Mutating a nanobody against chytrid cofilin

Target, cofilin from Chytridiomycetes: MSSGVGIHDDVIARFEEMKLRHQHAYIVCKVSADGSQIVVDQILSTAESLCLGTEATYAKFVQALPEKEGRYGIMDLKYDIGLEGLRNKLIFISWNPDSGSIRSRMIYASSKAALCQRLDGIHSEVQCTDASDVSFESVFENVAPKGAIPFSKPATPNEE

Starting nanobody, numbered sequentially rather than by an antibody scheme: QVQLQESGGGLVAAGGSLRLSCAASGNTFSLYIMGWYRQAPGKERELVASINTGGYAYYADSVKGRFTISRDNAKNTVYLAMASLKPEDTAVYYCAARRVYIGGYPQYYSREVLYWGQGTQVTVSS

Co-folded model of the target and the binder:
């Protein structure tokens, strides 16, 4: 086994809901307070994400990341490509900030591989250590295909 | 569902500028991703620029920095401002549109028809 940190079944169940039924826009995971396992921290639904658009969804994800502790992000990234319509890509984001404690940085670094091995279907992995490399611009440019632009909610003049 | 009519093409000297317009008829223009394609003689039609419903724009590398796409939802019109034109920009330019659906997943995966205008000729003389 990797770090000795387990993976709570909820992480896998929520990932499969995202992958197979497209229910979640992102899942944020953390190491539990006792250090024993990776658990779900926060989730944003696909329905809410479609109301926000890609950039605003990503901003909410970043708001869930603590400044001095690690997190993992699993995200169903949405974008428009040319005029071919809406597309998506499953990505894994490892947040391991340079300002974190040695213990935090070590446990998140050593636990990443075991988690990624359980997440079949992740298209891209991104390692982030500061505000610059976790920025929407940096991550989107890194993982989105050429010609992709962030999904934007259309104007809805008849909805209030 | 949408009909598209381009205008603004013509003959211009190298280094010059043109502004293409595409008027859309039909309903709910604000729900469409809009774009410009071009086709030079003997070549395949290529995407030049696109703009989504929220105003994010894409540009092909060959026109980046010289062309600007914009939209005016009040006038149901999309524009392509072309500057620093080169002879290799000579082509028929086509306006294109695709409706974006909002709803439950996966119905926003596109099988929607891509609507085309009739095209407008741009000729850049050397």
């Amino acid at each position: 086994m990797s770090s000795g940190v387990g993976i709570h079944d909820d992480v896998i169940a929520r990932f499969e809901e995202m992958k197979l039924r497209h229910q979640h826009a992102y899942i944020v995971c953390k190491v539990s307070a006792d250090g024993s396992q990776i658990v779900v921290d926060q989730i944003l639904s696909t329905a809410e994400s479609l109301c926000l658009g890609t950039e605003a969804t990503y901003a909410k994800f970043v708001q869930a990341l603590p400044e001095k502790e690690g997190r993992y992000g699993i995200m169903d990234l949405k974008y428009d490509i040319g005029l071919e319509g809406l597309r998506n890509k499953l990505i894994f984001i490892s947040w391991n900030p340079d300002s974190g404690s040695i213990r935090s940085r070590m446990i998140y670094a050593s636990s990443k591989a075991a988690l990624c091995q359980r997440l079949d279907g992740i298209h891209s992995e991104v390692q982030c250590t500061d505000a610059s490399d976790v920025s929407f611009e940096s991550v989107f440019e890194n993982v989105a295909p050429k010609g992709a632009i962030p999904f934007s909610k259309p104007a809805t003049p008849n909805e209030e | 569902q949408v009909q598209l009519q381009e205008s603004g093409g013509g003959l211009v000297a190298a280094g010059g500028s043109l502004r293409l317009s595409c008027a859309a008829s039909g309903n709910t223009f604000s729900l469409y991703i809009m774009g410009w394609y071009r086709q030079a003689p003997g070549k395949e039609r290529e995407l030049v620029a696109s703009i989504n419903t929220g105003g994010y724009a894409y540009y092909a590398d060959s026109v980046k920095g010289r062309f600007t796409i914009s939209r005016d939802n009040a006038k149901n019109t999309v524009y392509l401002a072309m500057a620093s034109l080169k002879p290799e920009d000579t082509a028929v330019y086509y306006c294109a549109a695709r409706r974006v659906y909002i709803g439950g997943y996966p119905q926003y995966y596109s099988r929607e028809v891509l609507y085309w205008g009739q095209g407008t000729q741009v000729t850049v003389s050397s």

Every structure and effect described here was computed, and none was confirmed by experiment.

Round 1. In CDR3, tyrosine 105 was mutated to tryptophan, and predicted binding appeared enhanced. The tyrosine had rested on cofilin's His22 and hydrogen-bonded to Asn88. Tryptophan gave up that bond but touched both residues, along with Leu50, Lys78 and Leu86. Its larger ring probably covered more of this partly nonpolar patch. This became the working design.

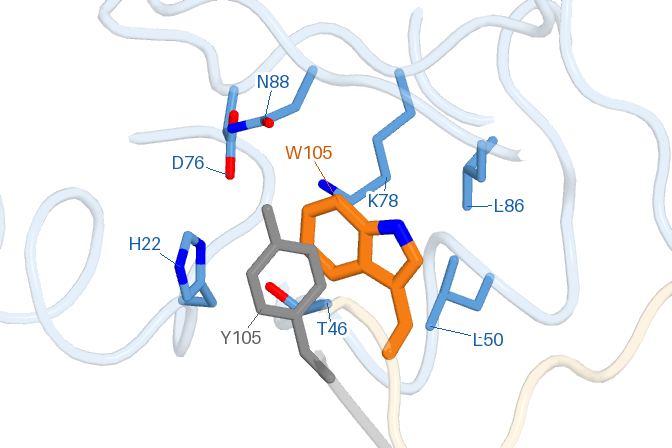
Tyrosine 105 to tryptophan near cofilin's His22, Leu50, Lys78, Leu86 and Asn88, with the old side chain gray, the new one orange and target residues blue. Only one of the repeated predictions is pictured each time, with dashes for its possible hydrogen bonds; the text counts only contacts that most of the models share.

Round 2. Two CDR3 mutations, isoleucine 102 to leucine and tyrosine 109 to glutamine, together appeared beneficial to modelled binding. Leu102 kept isoleucine's contact with cofilin's Phe151 but left Pro154. Gln109 still lay against the target's Leu86, and also reached Gly85 and hydrogen-bonded to the Leu86 backbone. An amide suits exposed backbone, though neither mutation could be credited alone. Both were kept.

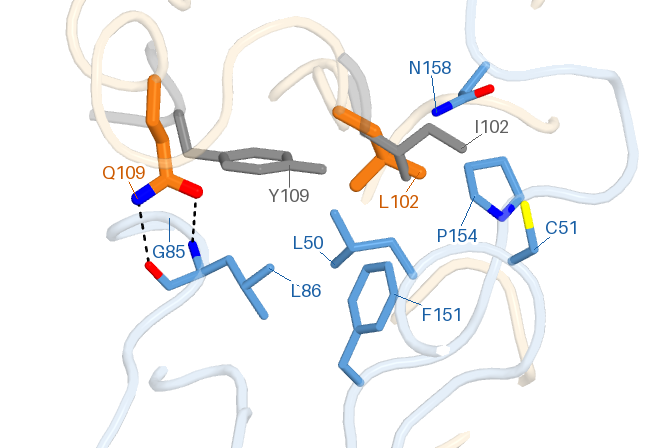
Isoleucine 102 to leucine and tyrosine 109 to glutamine, with cofilin's Gly85, Leu86, Phe151 and Pro154.

Round 3. Threonine 53 to alanine, in CDR2, was predicted to be beneficial for binding. Alanine retained the contact with cofilin's Pro154 and lost a hydrogen bond to the Ser152 backbone. A lost bond does not explain a gain, but a smaller side chain may have fitted more easily against this loop. Ala53 joined the working design.

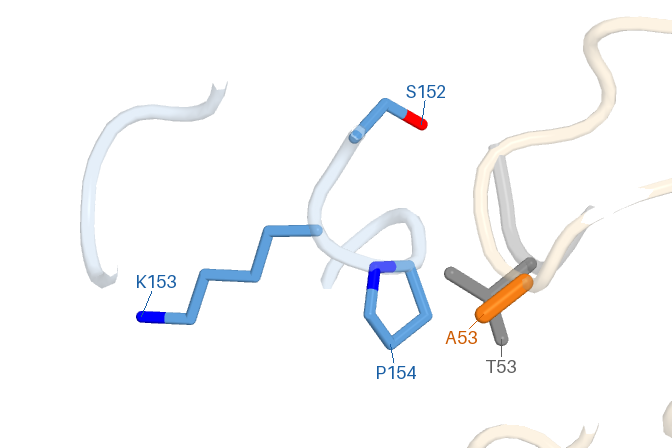
Threonine 53 to alanine beside cofilin's Ser152, Lys153 and Pro154.

Round 4. With alanine 53 mutated to arginine, the nanobody's modelled hold on cofilin loosened greatly. Arginine still touched the target's Pro154 and added hydrogen bonds to the backbone of Lys153 and Pro154, while the binder's Tyr56 lost contact with Ser152. As in round 3, a small residue did better than one that formed bonds, suggesting limited room. Alanine stayed.

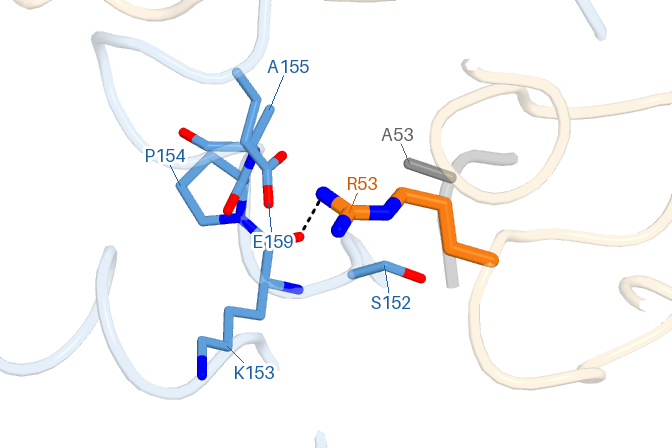
Alanine 53 to arginine along cofilin's Ser152 to Ala155.

Round 5. Computationally, a binder carrying leucine 31 to isoleucine in CDR1 and serine 110 to tryptophan in CDR3 bound less favorably than the working design. Ile31 only grazed cofilin's Pro154, where leucine had packed. Trp110 met the target's Lys78, Leu86 and Asn88, whereas serine had no regular partner. The nanobody shifted, gaining some contacts but losing the hydrogen bond from its Asn52 to Asp80 and the salt bridge from its Asp61 to Lys146. Those losses may have outweighed the new packing, and the pair was dropped.

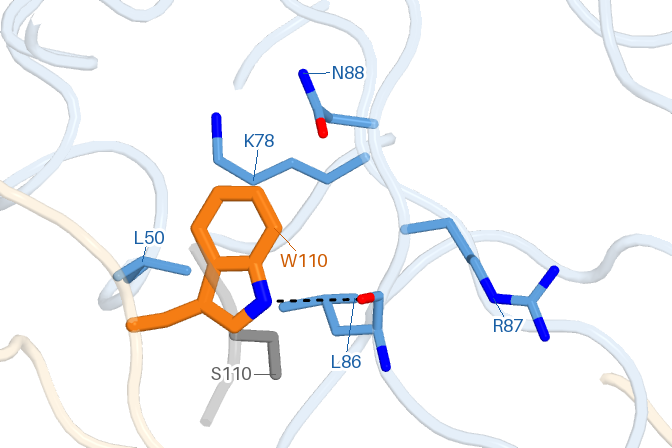
Serine 110 to tryptophan near cofilin's Lys78, Leu86 and Asn88, with the old binder overlaid on the new pose.

Round 6. Isoleucine 33 to leucine, in CDR1, came out about flat for computed binding. Leucine kept the contact with cofilin's Leu83 and added one with Asp80. The two isomers apparently served this nonpolar contact about equally well, and the working design was unchanged.

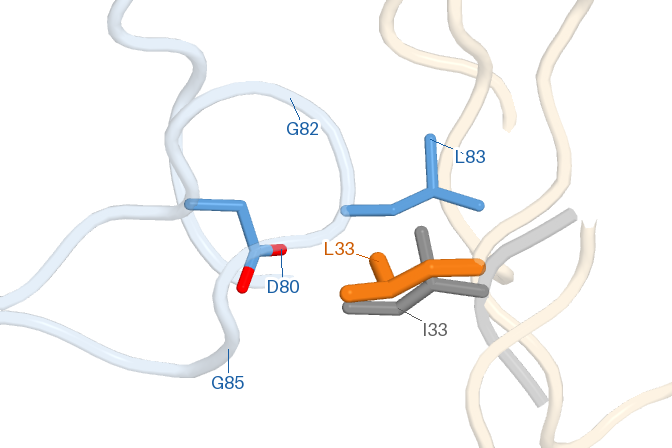
Isoleucine 33 to leucine beside cofilin's Asp80 and Leu83.

Round 7. Methionine 34 to valine in CDR1 was combined with arginine 98 to histidine and tryptophan 105 to asparagine in CDR3, and predicted binding appeared sharply diminished. The variant could not be placed reliably on the target. Beforehand, Met34 had only brushed cofilin's Leu83, Arg98 had bonded to the Leu83 backbone and packed against Leu83 and Glu84, and Trp105 had, in this prediction, rested on His22 and Thr46. Shrinking two contacting side chains plausibly removed too much, but the blame could not be divided. All three mutations were discarded.

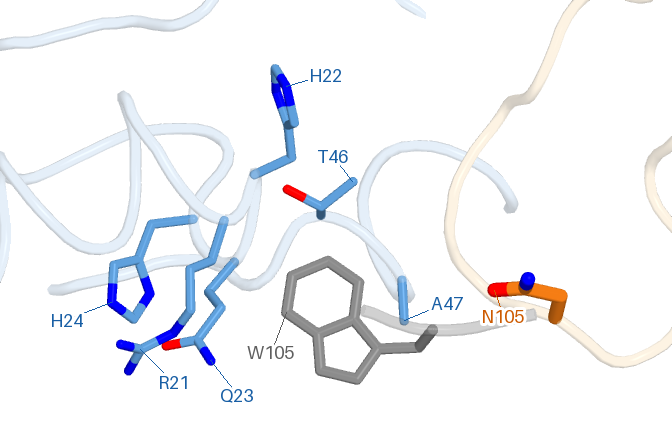
Tryptophan 105 to asparagine near cofilin's His22 and Thr46, with the variant overlaid on the earlier pose.

Round 8. Tyrosine 58 to leucine in CDR2, with serine 110 to isoleucine in CDR3, appeared highly detrimental to modelled binding. No trustworthy pose emerged. Tyr58 had lain against cofilin's Gly147, and Ser110 had lacked a stable contact. Both attempts to enlarge the binder's position 110 had now fared badly, but each included a second mutation, so the cause stayed uncertain. Neither change was kept.

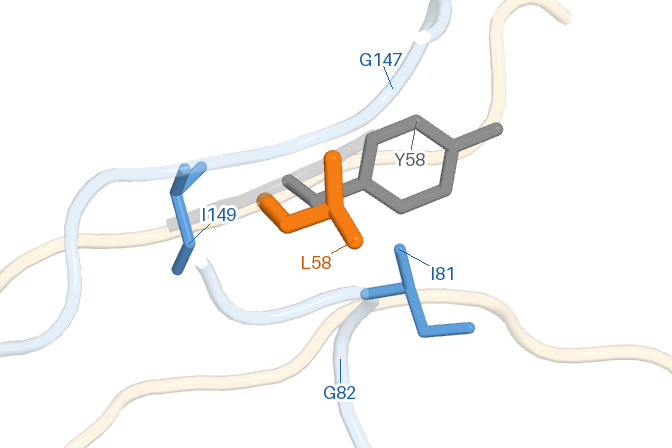
Tyrosine 58 to leucine near cofilin's Gly147 and Ile149.

Round 9. Arginine 98 to glutamate, in CDR3, was predicted to be severely detrimental for binding. Again the complex had no dependable arrangement. Glutamate cannot donate arginine's hydrogen bond to the backbone of cofilin's Leu83, and it would bring negative charge near Glu84. Histidine in round 7 had likewise lacked arginine's reach and steady positive charge. This single mutation showed that Arg98 mattered, and arginine was retained.

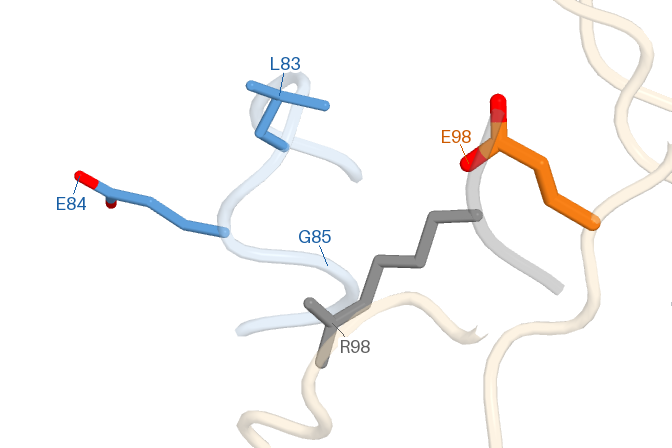
Arginine 98 to glutamate beside cofilin's Leu83, Glu84 and Gly85.

Round 10. With three CDR1 mutations, leucine 31 to isoleucine, tyrosine 32 to histidine and isoleucine 33 to leucine, the predicted hold tightened greatly. Ile31 let go of cofilin's Pro154. His32 hydrogen-bonded to the target's Asp80 and packed against Phe151, where tyrosine had made no lasting contact. Leu33 extended its reach from Leu83 to Asp80 and Gly85. The binder's Leu47 also settled against Gly82 and Leu83, and its Ser50 bonded to the Gly82 backbone. Since Leu33 alone had been neutral, the compact, polar histidine was a plausible contributor, though it was not tested separately. All three were carried forward.

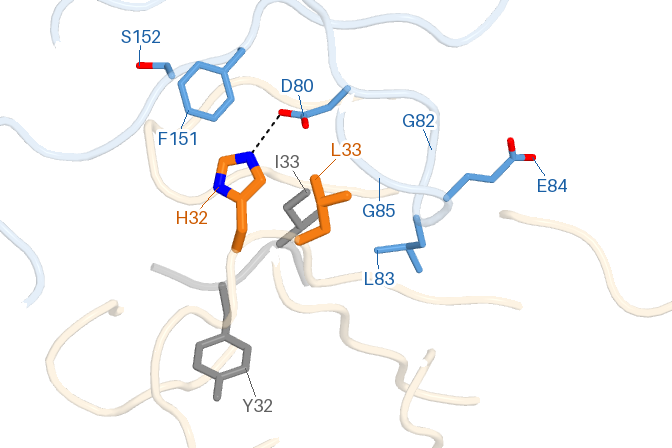
Isoleucine 33 to leucine and tyrosine 32 to histidine, with cofilin's Asp80, Leu83, Gly85 and Phe151.

Round 11. Computationally, the binder carrying methionine 34 to isoleucine in CDR1 bound less well than the working design. Both side chains merely skimmed cofilin's Leu83, so the effect was probably indirect. Despite small gains elsewhere, the binder's Ser50 stopped packing on Gly82, and its Gly54 lost a backbone hydrogen bond to Ser152. The branched residue may have nudged the nanobody's loops. Methionine stayed.

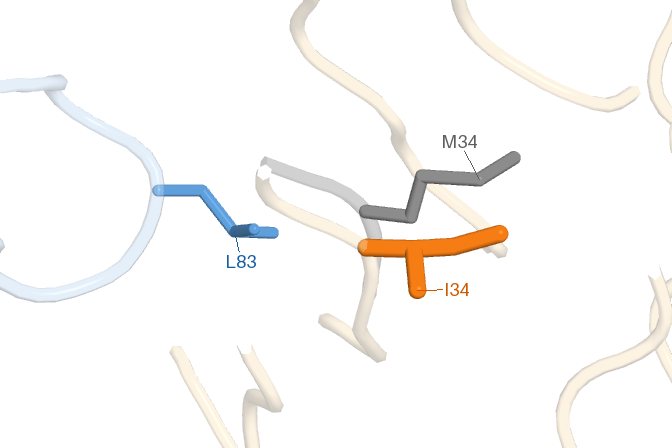
Methionine 34 to isoleucine near cofilin's Leu83.

Round 12. Alanine 53 to threonine in CDR2, with leucine 102 to threonine and tryptophan 105 to valine in CDR3, proved strongly negative for computed binding. Thr53 bonded to the backbone of cofilin's Lys153 and touched Pro154, where alanine had made only light contact. Thr102 kept Phe151 but traded Lys153 for Pro154. Val105 lay against His22 and Thr46, leaving the Lys78, Leu86 and Asn88 patch that tryptophan had covered. The pose moved, and the bond from the binder's Gly54 to Ser152 disappeared. The result fitted the earlier preferences for a small residue at 53 and a large ring at 105, without isolating either. The set was discarded.

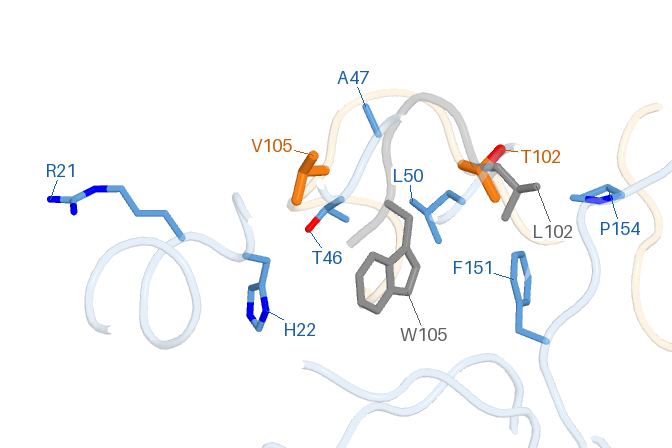
Tryptophan 105 to valine and leucine 102 to threonine near cofilin's His22, Thr46, Phe151 and Pro154, with the old binder overlaid on the new pose.

Round 13. With tyrosine 58 mutated to methionine in CDR2, predicted binding appeared essentially unaffected. Methionine lay against cofilin's Gly147 as tyrosine had, suggesting that this contact did not require a ring. The working design kept its tyrosine.

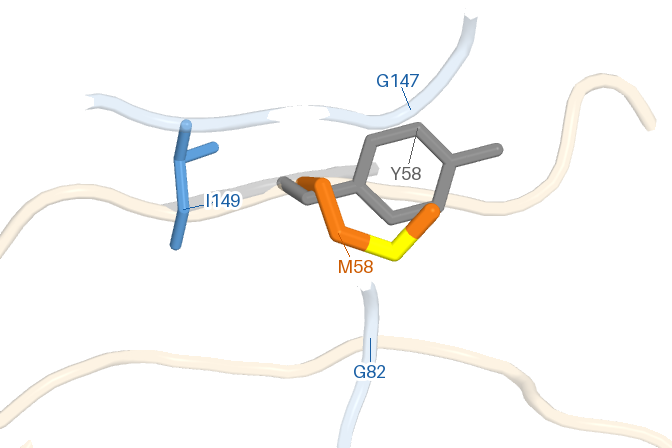
Tyrosine 58 to methionine beside cofilin's Gly147.

Round 14. Histidine 32 to tyrosine, tyrosine 58 to threonine and leucine 102 to threonine, one in each CDR, appeared very detrimental to modelled binding. Tyr32 preserved the bond to cofilin's Asp80 and spread from Phe151 to Pro154, bonding to the Ser152 backbone. Thr58 touched Ile149 instead of Gly147, and Thr102 left Phe151 and hardly reached Lys153. The binder's Leu33, Leu47 and Ser50 each lost a contact with the Gly82 to Gly85 stretch. Tyrosine's added contacts may have come at the expense of that grip, though the threonines could also have been responsible. None was adopted.

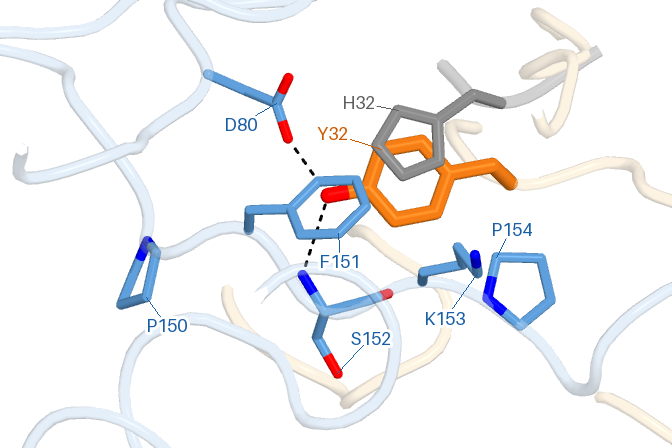
Histidine 32 to tyrosine beside cofilin's Asp80 and Phe151 to Pro154.

Round 15. Phenylalanine 29 to tyrosine with histidine 32 to serine, both in CDR1, was predicted to be markedly detrimental for binding. Tyr29 only grazed cofilin's Thr156, Pro157 and Glu159, where phenylalanine had no consistent partner. Ser32 touched Pro154 but lost Asp80 and Phe151, probably being too short to bridge them. The nanobody shifted, and its Leu33, Leu47 and Ser50 lost the same contacts as in round 14. The pair was dropped.

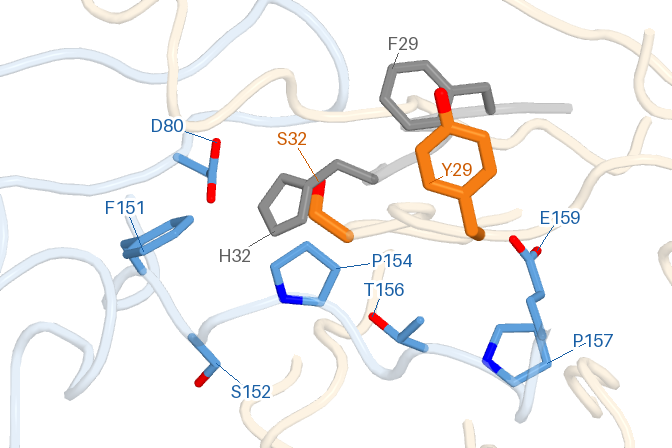
Histidine 32 to serine and phenylalanine 29 to tyrosine, with cofilin's Asp80, Phe151, Pro154 and Pro157.

The best design came from round 10, with a confidently modelled interface and far better predicted binding than the start: QVQLQESGGGLVAAGGSLRLSCAASGNTFSIHLMGWYRQAPGKERELVASINAGGYAYYADSVKGRFTISRDNAKNTVYLAMASLKPEDTAVYYCAARRVYLGGWPQYQSREVLYWGQGTQVTVSS

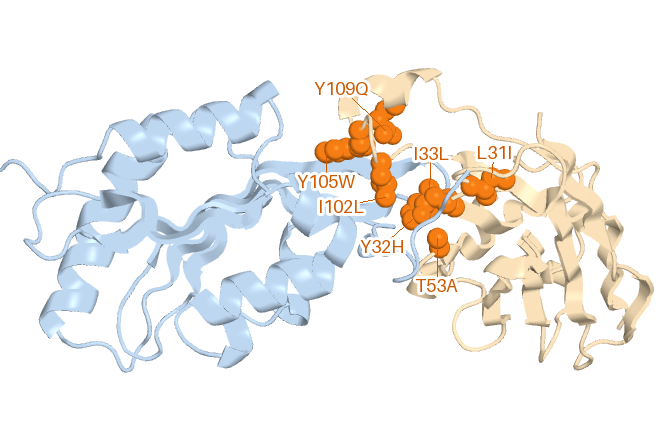
The final complex, with cofilin pale blue, the nanobody pale orange and side chains that differ from the start as orange spheres.

The predictions favored a binder that enclosed cofilin's Asp80 to Gly85 segment. Nonpolar Leu33, Tyr37 and Leu47 surrounded the target's Leu83, while His32 and Asn52 hydrogen-bonded to Asp80 and Ser50 to the Gly82 backbone. Position 98 called for arginine, a long, positive hydrogen-bond donor beside Leu83 and Glu84.

Along cofilin's Lys146 to Pro154 loop, the favored binder had a small residue at 53, leucine at 102 against Phe151, and tyrosine or methionine at 58. Its Gly54 bonded to Ser152, Tyr56 to Glu55, and Asp61 paired with Lys146. The target's Lys78, Leu86 and Asn88 patch suited a broad aromatic residue at 105.

The predictions disfavored glutamate at binder position 98, arginine at 53 and isoleucine at 34. Larger residues at 110, threonine at 102, smaller residues at 105 and replacements for His32 also fared poorly, though these were tested only in combinations. Added contacts tended not to pay when established ones were lost.